# Fitting an antibody to a putative Se/S carrier protein

The target is a putative Se/S carrier protein-like domain-containing protein from Eubacteriales, or possibly one domain of it: MDCLAVYDSGNYTIKMCRHFEKKGYAFEVISLPCKIAHTGCSYCLKFPEEYKDMVVAESKAMNYPVRYLYRVVKGHLKNTYEKIPL

The starting binder is an antibody Fv: VH: QVQLVQSGAEVKKPGASVKVSCKASGYTFTNFDIHWVRQAPGQGLEWMGRIKPKDGDTKYAPRLQDRVTMTRDTSTSTVYMELSSLRSEDTAVYYCARARILSRLFGILSFYWGQGTTVTVSS VL: DVVMTQSPLSLPVTLGQPASISCKSSQSLLHSNGNFGLNWFQQRPGQSPRRLIYKNFLDDSGVPDRFSGSGSGTDFTLKISRVEAEDVGVYYCMQYLDDTLTFGQGTRLEIK

Backbone model:
Amino acid sequence: MDCLAVYDSGNYTIKMCRHFEKKGYAFEVISLPCKIAHTGCSYCLKFPEEYKDMVVAESKAMNYPVRYLYRVVKGHLKNTYEKIPL
Amino acid sequence: QVQLVQSGAEVKKPGASVKVSCKASGYTFTNFDIHWVRQAPGQGLEWMGRIKPKDGDTKYAPRLQDRVTMTRDTSTSTVYMELSSLRSEDTAVYYCARARILSRLFGILSFYWGQGTTVTVSS
Amino acid sequence: DVVMTQSPLSLPVTLGQPASISCKSSQSLLHSNGNFGLNWFQQRPGQSPRRLIYKNFLDDSGVPDRFSGSGSGTDFTLKISRVEAEDVGVYYCMQYLDDTLTFGQGTRLEIK
Repeated sequence: MDCLAVYDSGNYTIKMCRHFEKKGYAFEVISLPCKIAHTGCSYCLKFPEEYKDMVVAESKAMNYPVRYLYRVVKGHLKNTYEKIPL
Repeated sequence: QVQLVQSGAEVKKPGASVKVSCKASGYTFTNFDIHWVRQAPGQGLEWMGRIKPKDGDTKYAPRLQDRVTMTRDTSTSTVYMELSSLRSEDTAVYYCARARILSRLFGILSFYWGQGTTVTVSS
Repeated sequence: DVVMTQSPLSLPVTLGQPASISCKSSQSLLHSNGNFGLNWFQQRPGQSPRRLIYKNFLDDSGVPDRFSGSGSGTDFTLKISRVEAEDVGVYYCMQYLDDTLTFGQGTRLEIK
């Protein structure tokens, strides 16, 4: 299962993706799904749920705290998104 | 910790072949492309090609495509670069480098270089 | 068959003074394709290269603020606002296009 981490800006998302790439993680940057983005498009970090605690903790340590965290729940035709409390 | 560890120095005669290895550790081997770049003494960096470890797909620099072969062994997390029909001008330090294109918008997020392998071609 | 041309090839600089390195791409094809941003690499004596600059002109928090990049299209510039002794080395521009990497020929920066 994958998670989505939403930051205050796309620039933070890219910086965190790079941080994890330097550590050898090939996380992804995707557009925030329209179902959970209410105004305009922004970017989020997509990563396997097993890394959830690491992503949240290291993002906070780098002063780019995760604002919202979602679990991607796969459906037949469309994905749904379950908000995870921080 | 991410590491790219290359095989040791080689001395070869003209007309021979050389095969340089690059062993990756500290990350999931198939997630990142491996590029090969060489540097002749006192000269600049020359891209030789790249291999995608996931499926073995390769692309080579046109100047070298007739003489270079890149392979990988996913069971040992190792990439190989073989250069045949060696000439004195192939004397260089050969680097492997890890990279990944994130997207058209964001380009290459990171480069990580191996330590280099000196190949000397002399008679 | 893109060529990246750097100038100057040798750049002696006085400590504390600014430095500027130019990089130009040769092909009109480069103008029409997606450009993933120009990369700048530094190679200190006896070391592997390291990246200084990509896309938004800073690579990471370990690159000093005195380094900056600019340019568009075919013409790009790396600037060092105040050269320090640790900046000695060779600087390369690099562009990713059509699944290939193309390096400039390098600029050797040295303290005079």

The site spans a target helix carrying Ile14, Cys17, Arg18, Glu21 and Lys22, a loop from Gly24 to Phe27, and strands carrying Val29 and Tyr43. Heavy-chain CDR-H3 reaches all three regions, CDR-H1 rests on the loop, and light-chain CDR-L2 faces the helix's positive charges. Numbering is sequential along each chain.

Every structure and binding effect here is computed rather than measured. Each candidate is built from, and compared with, the best design so far, called the reference.

## The strands and the neighbouring loop

The predicted effect of heavy-chain L105V on binding, judged against the starting reference, is about neutral. In CDR-H3, Leu105 leans on target Tyr43, while the shorter valine finds no lasting contact. A salt bridge from light-chain Asp60 to target Arg18 also disappears. These losses seem to cost little in this setting, but with no gain, the reference stays.

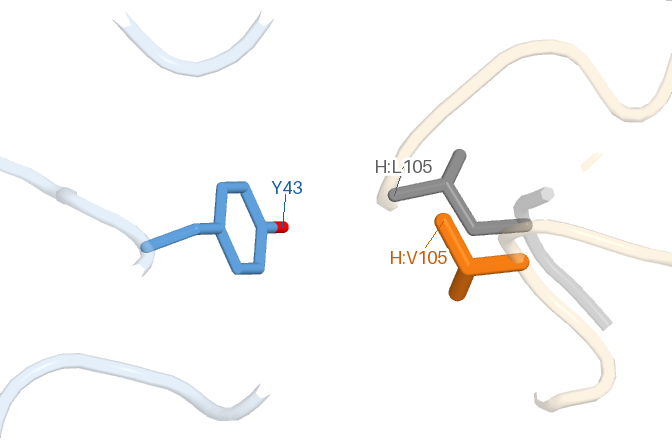
Heavy-chain L105V beside target Tyr43, with the old side chain in gray, the new one in orange and the target in blue. In every panel, a dashed line is a polar contact in that particular model; the text follows the consensus of the predictions, so the two can differ.

If the binder is given heavy-chain N31G, it is expected to bind the target worse. Asn31 in CDR-H1 rests against target Ala26, and with glycine the binder cannot be placed reliably. Removing the side chain may both take away that contact and loosen CDR-H1. The edit is dropped.

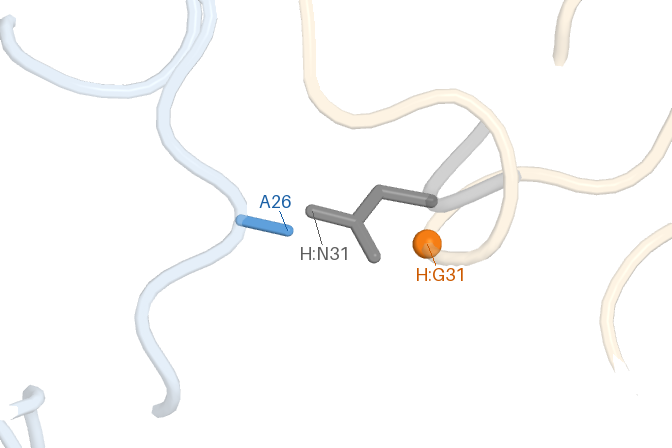
Heavy-chain N31G next to target Ala26.

With heavy-chain F106L + light-chain L101F, predicted affinity for the target rises sharply. Heavy-chain Leu106 covers the same hydrophobic patch as the phenylalanine did: target Ile14, Val29 and Tyr43. Light-chain position 101, in CDR-L3, makes no consistent contact with either side chain.

The surroundings change more. Heavy-chain Leu102 gains contact with target Glu21 and Ala26 and forms a backbone-to-backbone hydrogen bond with Val29, while heavy-chain Phe32, Arg98 and Arg100 give up interactions with target Glu21. The smaller leucine may let CDR-H3 settle against the strand, although this pair alone cannot assign the credit. Both edits enter the reference.

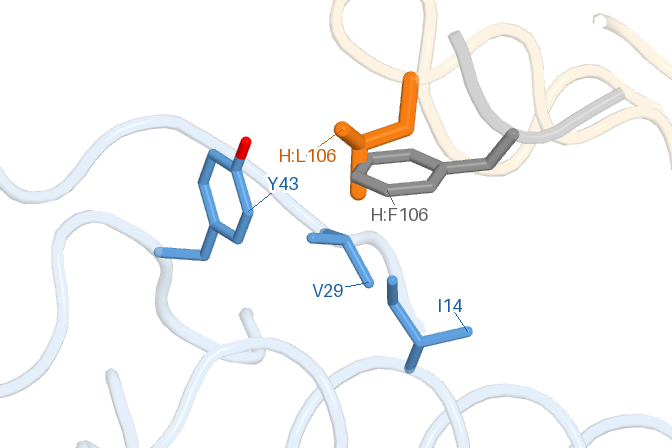
Heavy-chain F106L among target Ile14, Val29 and Tyr43.

Under heavy-chain N31M + R98H, modelled affinity goes down steeply. Heavy-chain Asn31 only grazes target Gly24 and Ala26 in this reference, and methionine sits more firmly on Ala26. At the base of CDR-H3, histidine loses the arginine's faint contact with target Glu21. Such small changes do not explain so large a drop, and neither edit is kept.

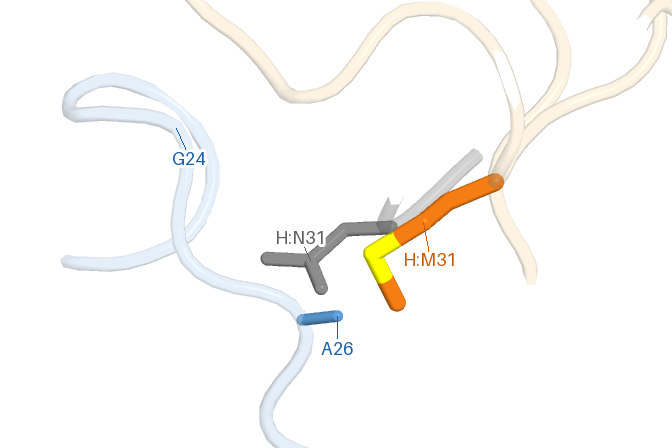
Heavy-chain N31M near target Gly24 and Ala26.

## CDR-H3 from helix to strand

Put simply, heavy-chain L109P + S110L is predicted to make this binder stick far less tightly. In the reference, heavy-chain Leu109 brushes target Arg18, and heavy-chain Ser110 lies against target Glu21 and hydrogen-bonds to it. The candidate has no dependable bound arrangement. Leucine lacks the hydroxyl for that bond and proline restricts the backbone, so either could be responsible. Both are discarded.

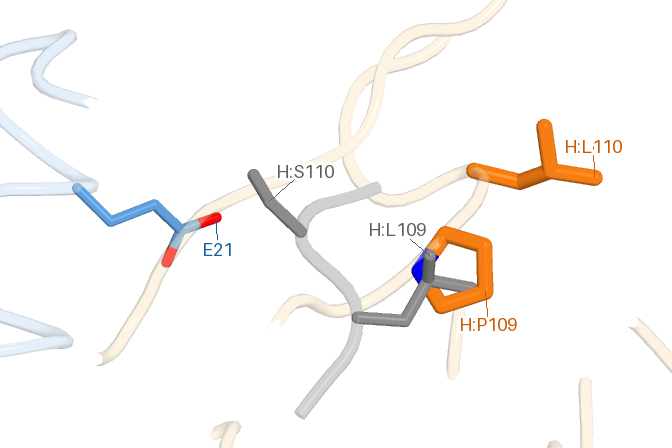
Heavy-chain L109P + S110L laid onto the reference's pose, with target Glu21.

Judged against the reference, the computed effect of heavy-chain R100G + L106F is a large reduction in binding. Glycine removes the arginine's contact with target Ala26, and phenylalanine reaches only target Tyr43, leaving Ile14 and Val29. CDR-H1 contacts shift as well, and light-chain Tyr54 parts from target Arg18. A more flexible loop carrying a bulkier side chain may seat poorly. The reference is unchanged.

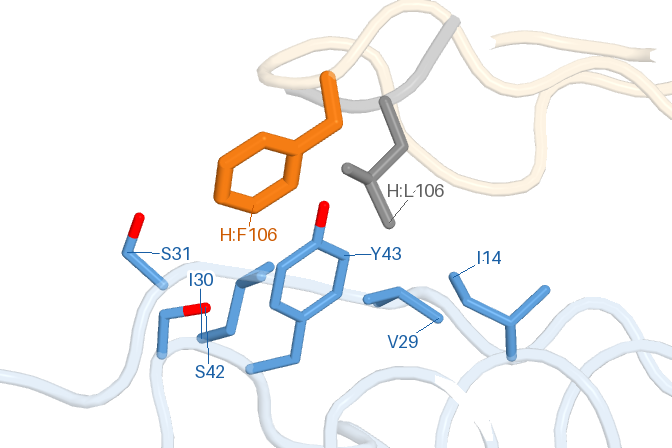
Heavy-chain L106F with target Ile14, Val29, Tyr43 and their neighbours.

Given heavy-chain L106F alone, the binder is expected to bind much worse. The ring still meets target Ile14, Val29 and Tyr43, but heavy-chain Leu102 loses its backbone bond to Val29 and its contact with Glu21 and Ala26. Heavy-chain Arg100 regains its salt bridge to target Glu21, apparently without making up the difference.

This reversal isolates position 106, and leucine stays. Since both side chains touch the same patch, its advantage probably lies in how it lets the rest of the loop sit.

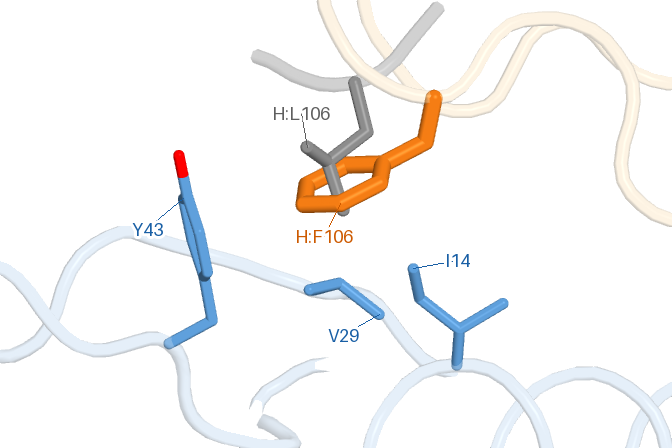
Heavy-chain L106F against target Ile14, Val29 and Tyr43.

With heavy-chain S110H + light-chain D60L, predicted affinity falls a long way. Both edits replace polar partners of the target helix: the serine hydrogen-bonds to Glu21, and the CDR-L2 aspartate forms a salt bridge with Arg18. No trustworthy complex emerges for the candidate. Histidine may be too large for the serine's place, and leucine cannot pair with a charge, but their effects are not separated. Neither is retained.

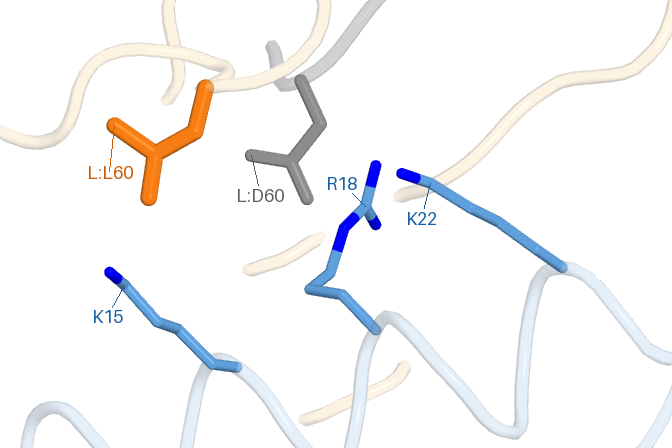
Light-chain D60L laid onto the reference's pose, near target Lys15, Arg18 and Lys22.

## The middle of CDR-H3

Under heavy-chain L105V, computed affinity goes up relative to the current reference. Here the leucine touches target Ser31 and Tyr43, whereas valine touches Ile30 and Tyr43, giving its compact, branched side chain a more hydrophobic partner. Valine joins the reference.

The same edit is neutral in the starting design. A plausible reason is that neighbouring heavy-chain Leu106 now positions the loop so that a shorter side chain can reach the strand. An edit's value depends on the design around it.

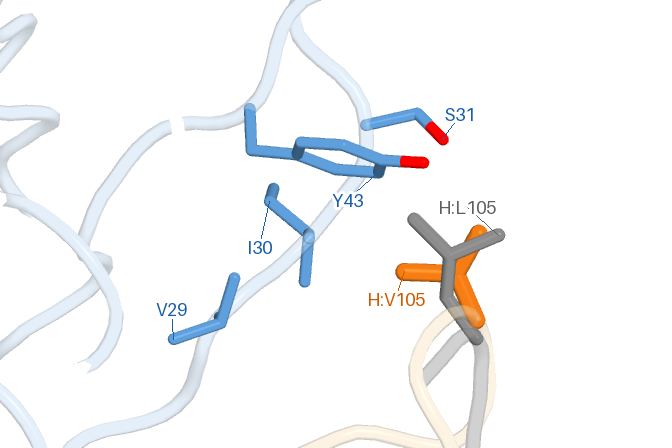
Heavy-chain L105V with target Val29, Ile30, Ser31 and Tyr43.

Heavy-chain L102W + V105L makes the binder stick much less tightly, according to the prediction. Heavy-chain Leu102 normally nestles among target Cys17, Glu21 and Ala26 while its backbone bonds to Val29. The candidate's position on the target is uncertain. Tryptophan may overfill that space, but the second edit also undoes the favourable valine, so the blame cannot be assigned to one. The reference stands.

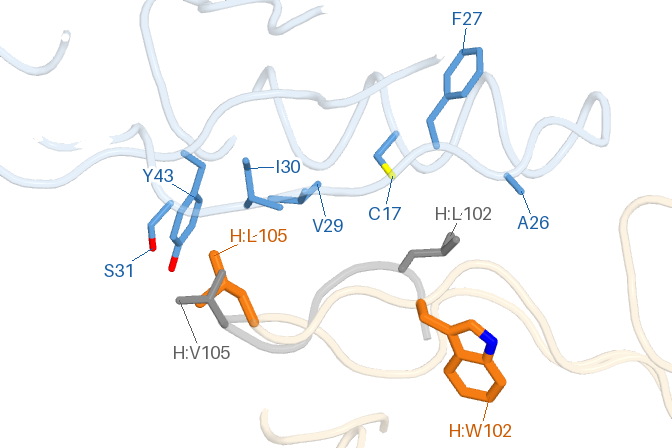
Heavy-chain L102W + V105L with target residues including Cys17, Ala26, Val29, Ile30 and Tyr43.

The predicted effect of heavy-chain G26P + L102N is a large reduction in binding. In CDR-H1, proline loses the glycine's slight contact with target Lys23 and Gly24. Asparagine hydrogen-bonds to the backbone of target Phe27 and Val29, but lacks the leucine's nonpolar packing. Heavy-chain Ser103 also lets go of target Val29, and heavy-chain Val105 of target Ile30. New hydrogen bonds may be poor compensation for that fit, though proline could contribute too. Both edits are set aside.

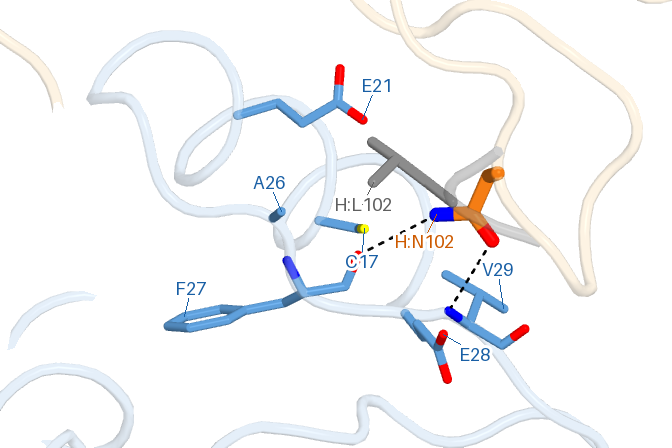
Heavy-chain L102N among target Cys17, Glu21 and Ala26 through Val29.

## The rim and the light chain

If the binder is given heavy-chain G26Q + F111V, it is expected to bind far worse. Glutamine just skims target Lys23, and valine loses the phenylalanine's glancing contact with target Glu21. Farther along CDR-H3, Leu102 comes away from target Cys17, Glu21 and Ala26. Heavy-chain Phe111 or Gly26 may therefore help shape the binding loops while hardly meeting the target. Both original residues stay.

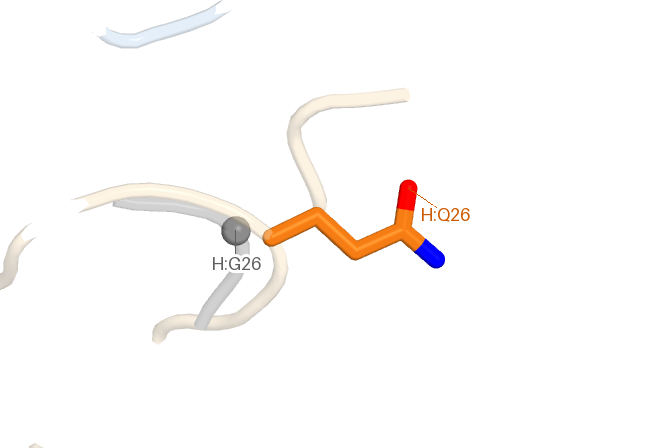
Heavy-chain G26Q, with no target residue close enough to be drawn.

With heavy-chain F111P + light-chain Y54H, modelled affinity falls sharply. Light-chain Tyr54 is a framework residue that lies against target Arg18, while heavy-chain Phe111 sits at the fringe of target Glu21. The candidate yields no convincing placement. Proline could distort the base of CDR-H3, and histidine offers the arginine a smaller ring to rest on. The pair is not carried forward.

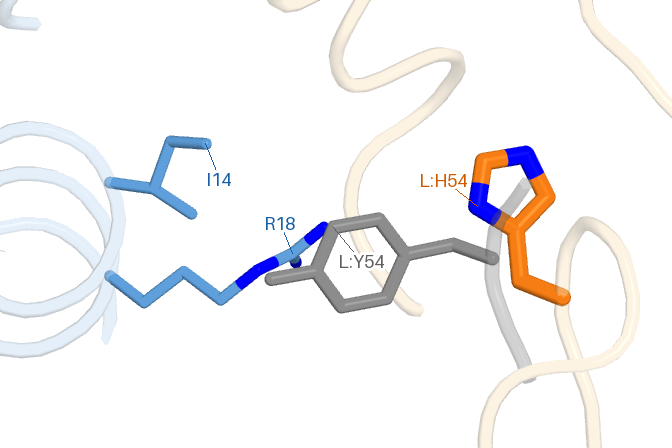
Light-chain Y54H beside target Ile14 and Arg18.

Under light-chain G37Y + F57M, predicted affinity goes up. Position 37 in CDR-L1 has no stable target contact before or after, and methionine in CDR-L2 gives up the phenylalanine's contact with target Ile14. Meanwhile, heavy-chain Ile108 gains contact with target Val29. The edited residues' own contacts do not explain the improvement, which may come from how the light chain supports CDR-H3. Both edits enter the reference.

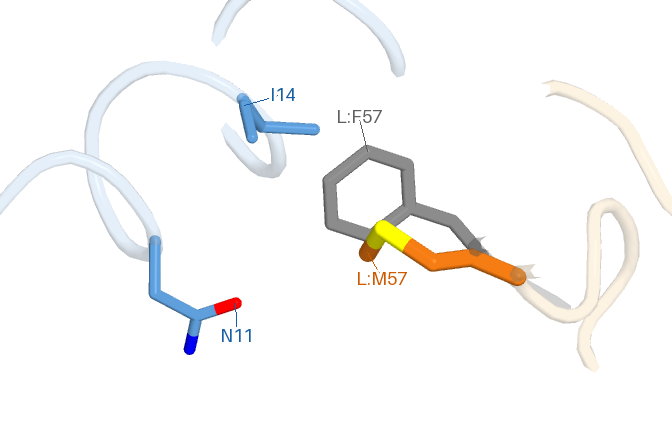
Light-chain F57M near target Asn11 and Ile14.

## The hydrophobic patch and the charged helix

Put simply, heavy-chain V105L + L106F is predicted to make the binder stick far less tightly. Leucine at 105 keeps target Tyr43 but loses Ile30, while phenylalanine at 106 still meets target Ile14, Val29 and Tyr43. This agrees with the single edits, suggesting that the smaller pair fits best with the altered light chain too. The reference keeps that smaller pair.

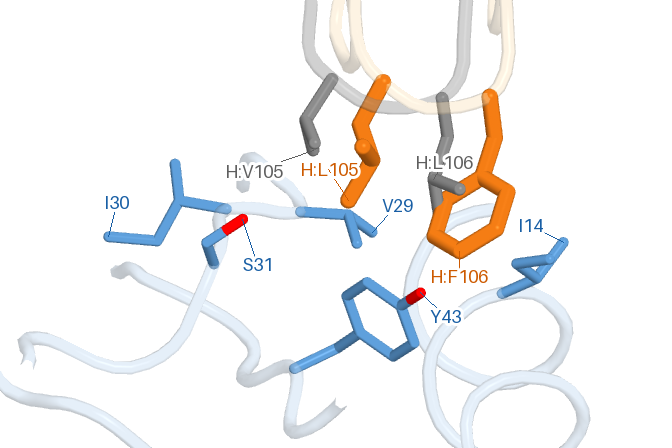
Heavy-chain V105L + L106F with target Ile14, Val29, Ile30, Ser31 and Tyr43.

Against the reference, the computed effect of heavy-chain S110L + light-chain L58G is a large reduction in binding. The new leucine touches target Arg18 and Glu21 but cannot supply the serine's hydrogen bond. In CDR-L2, glycine trades a faint contact with target Arg18 for one with Lys15. Heavy-chain Arg98 gains a salt bridge to target Glu21, while heavy-chain Arg100 loses its own to target Glu28 and CDR-H1 sheds some packing. A nonpolar group against charged residues may be costly, though the glycine could also matter. Neither edit is kept.

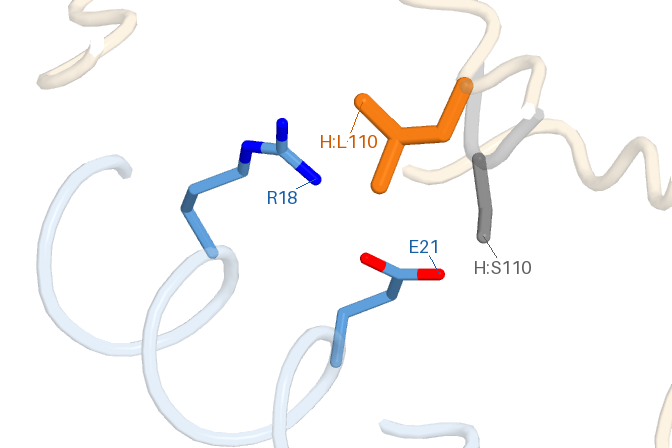
Heavy-chain S110L facing target Arg18 and Glu21.

## The whole interface

The best design carries heavy-chain L105V + F106L and light-chain G37Y + F57M + L101F. It is predicted to bind far better than the start, with a confidently modelled interface.

Its sequence is: VH: QVQLVQSGAEVKKPGASVKVSCKASGYTFTNFDIHWVRQAPGQGLEWMGRIKPKDGDTKYAPRLQDRVTMTRDTSTSTVYMELSSLRSEDTAVYYCARARILSRVLGILSFYWGQGTTVTVSS VL: DVVMTQSPLSLPVTLGQPASISCKSSQSLLHSNGNFYLNWFQQRPGQSPRRLIYKNMLDDSGVPDRFSGSGSGTDFTLKISRVEAEDVGVYYCMQYLDDTFTFGQGTRLEIK

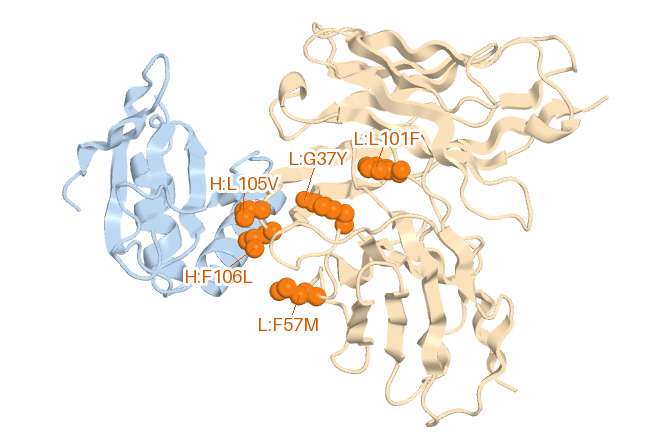
The final complex, with the target in pale blue, the binder in pale orange and side chains that differ from the start as orange spheres.

The predictions favour a CDR-H3 that lies along the target strand with modestly sized aliphatic side chains. The firmest evidence is for heavy-chain Leu106 on target Ile14, Val29 and Tyr43 and, alongside it, heavy-chain Val105 on target Ile30 and Tyr43. Heavy-chain Leu102 fills the space by target Cys17, Glu21 and Ala26, and both it and heavy-chain Ser103 hydrogen-bond to the backbone of target Val29. Light-chain Tyr37 and Met57 are favoured as a pair.

Around that core, the favoured designs keep polar partners for the target's charges: a small hydroxyl at heavy-chain 110 for Glu21 and an arginine at heavy-chain 100 for Glu28. They also retain light-chain Tyr54 and Asp60, though all of this rests on paired edits.

The predictions disfavour phenylalanine at heavy-chain 106 and glycine at heavy-chain 31. With less certainty about individual causes, they also argue against very bulky or polar residues at heavy-chain 102, larger ones at 110, prolines at 109 or 111, and replacing heavy-chain Gly26, Arg98 or Phe111. What they favour overall is compact hydrophobic packing that leaves the CDR-H3 backbone able to pair with the target's strand.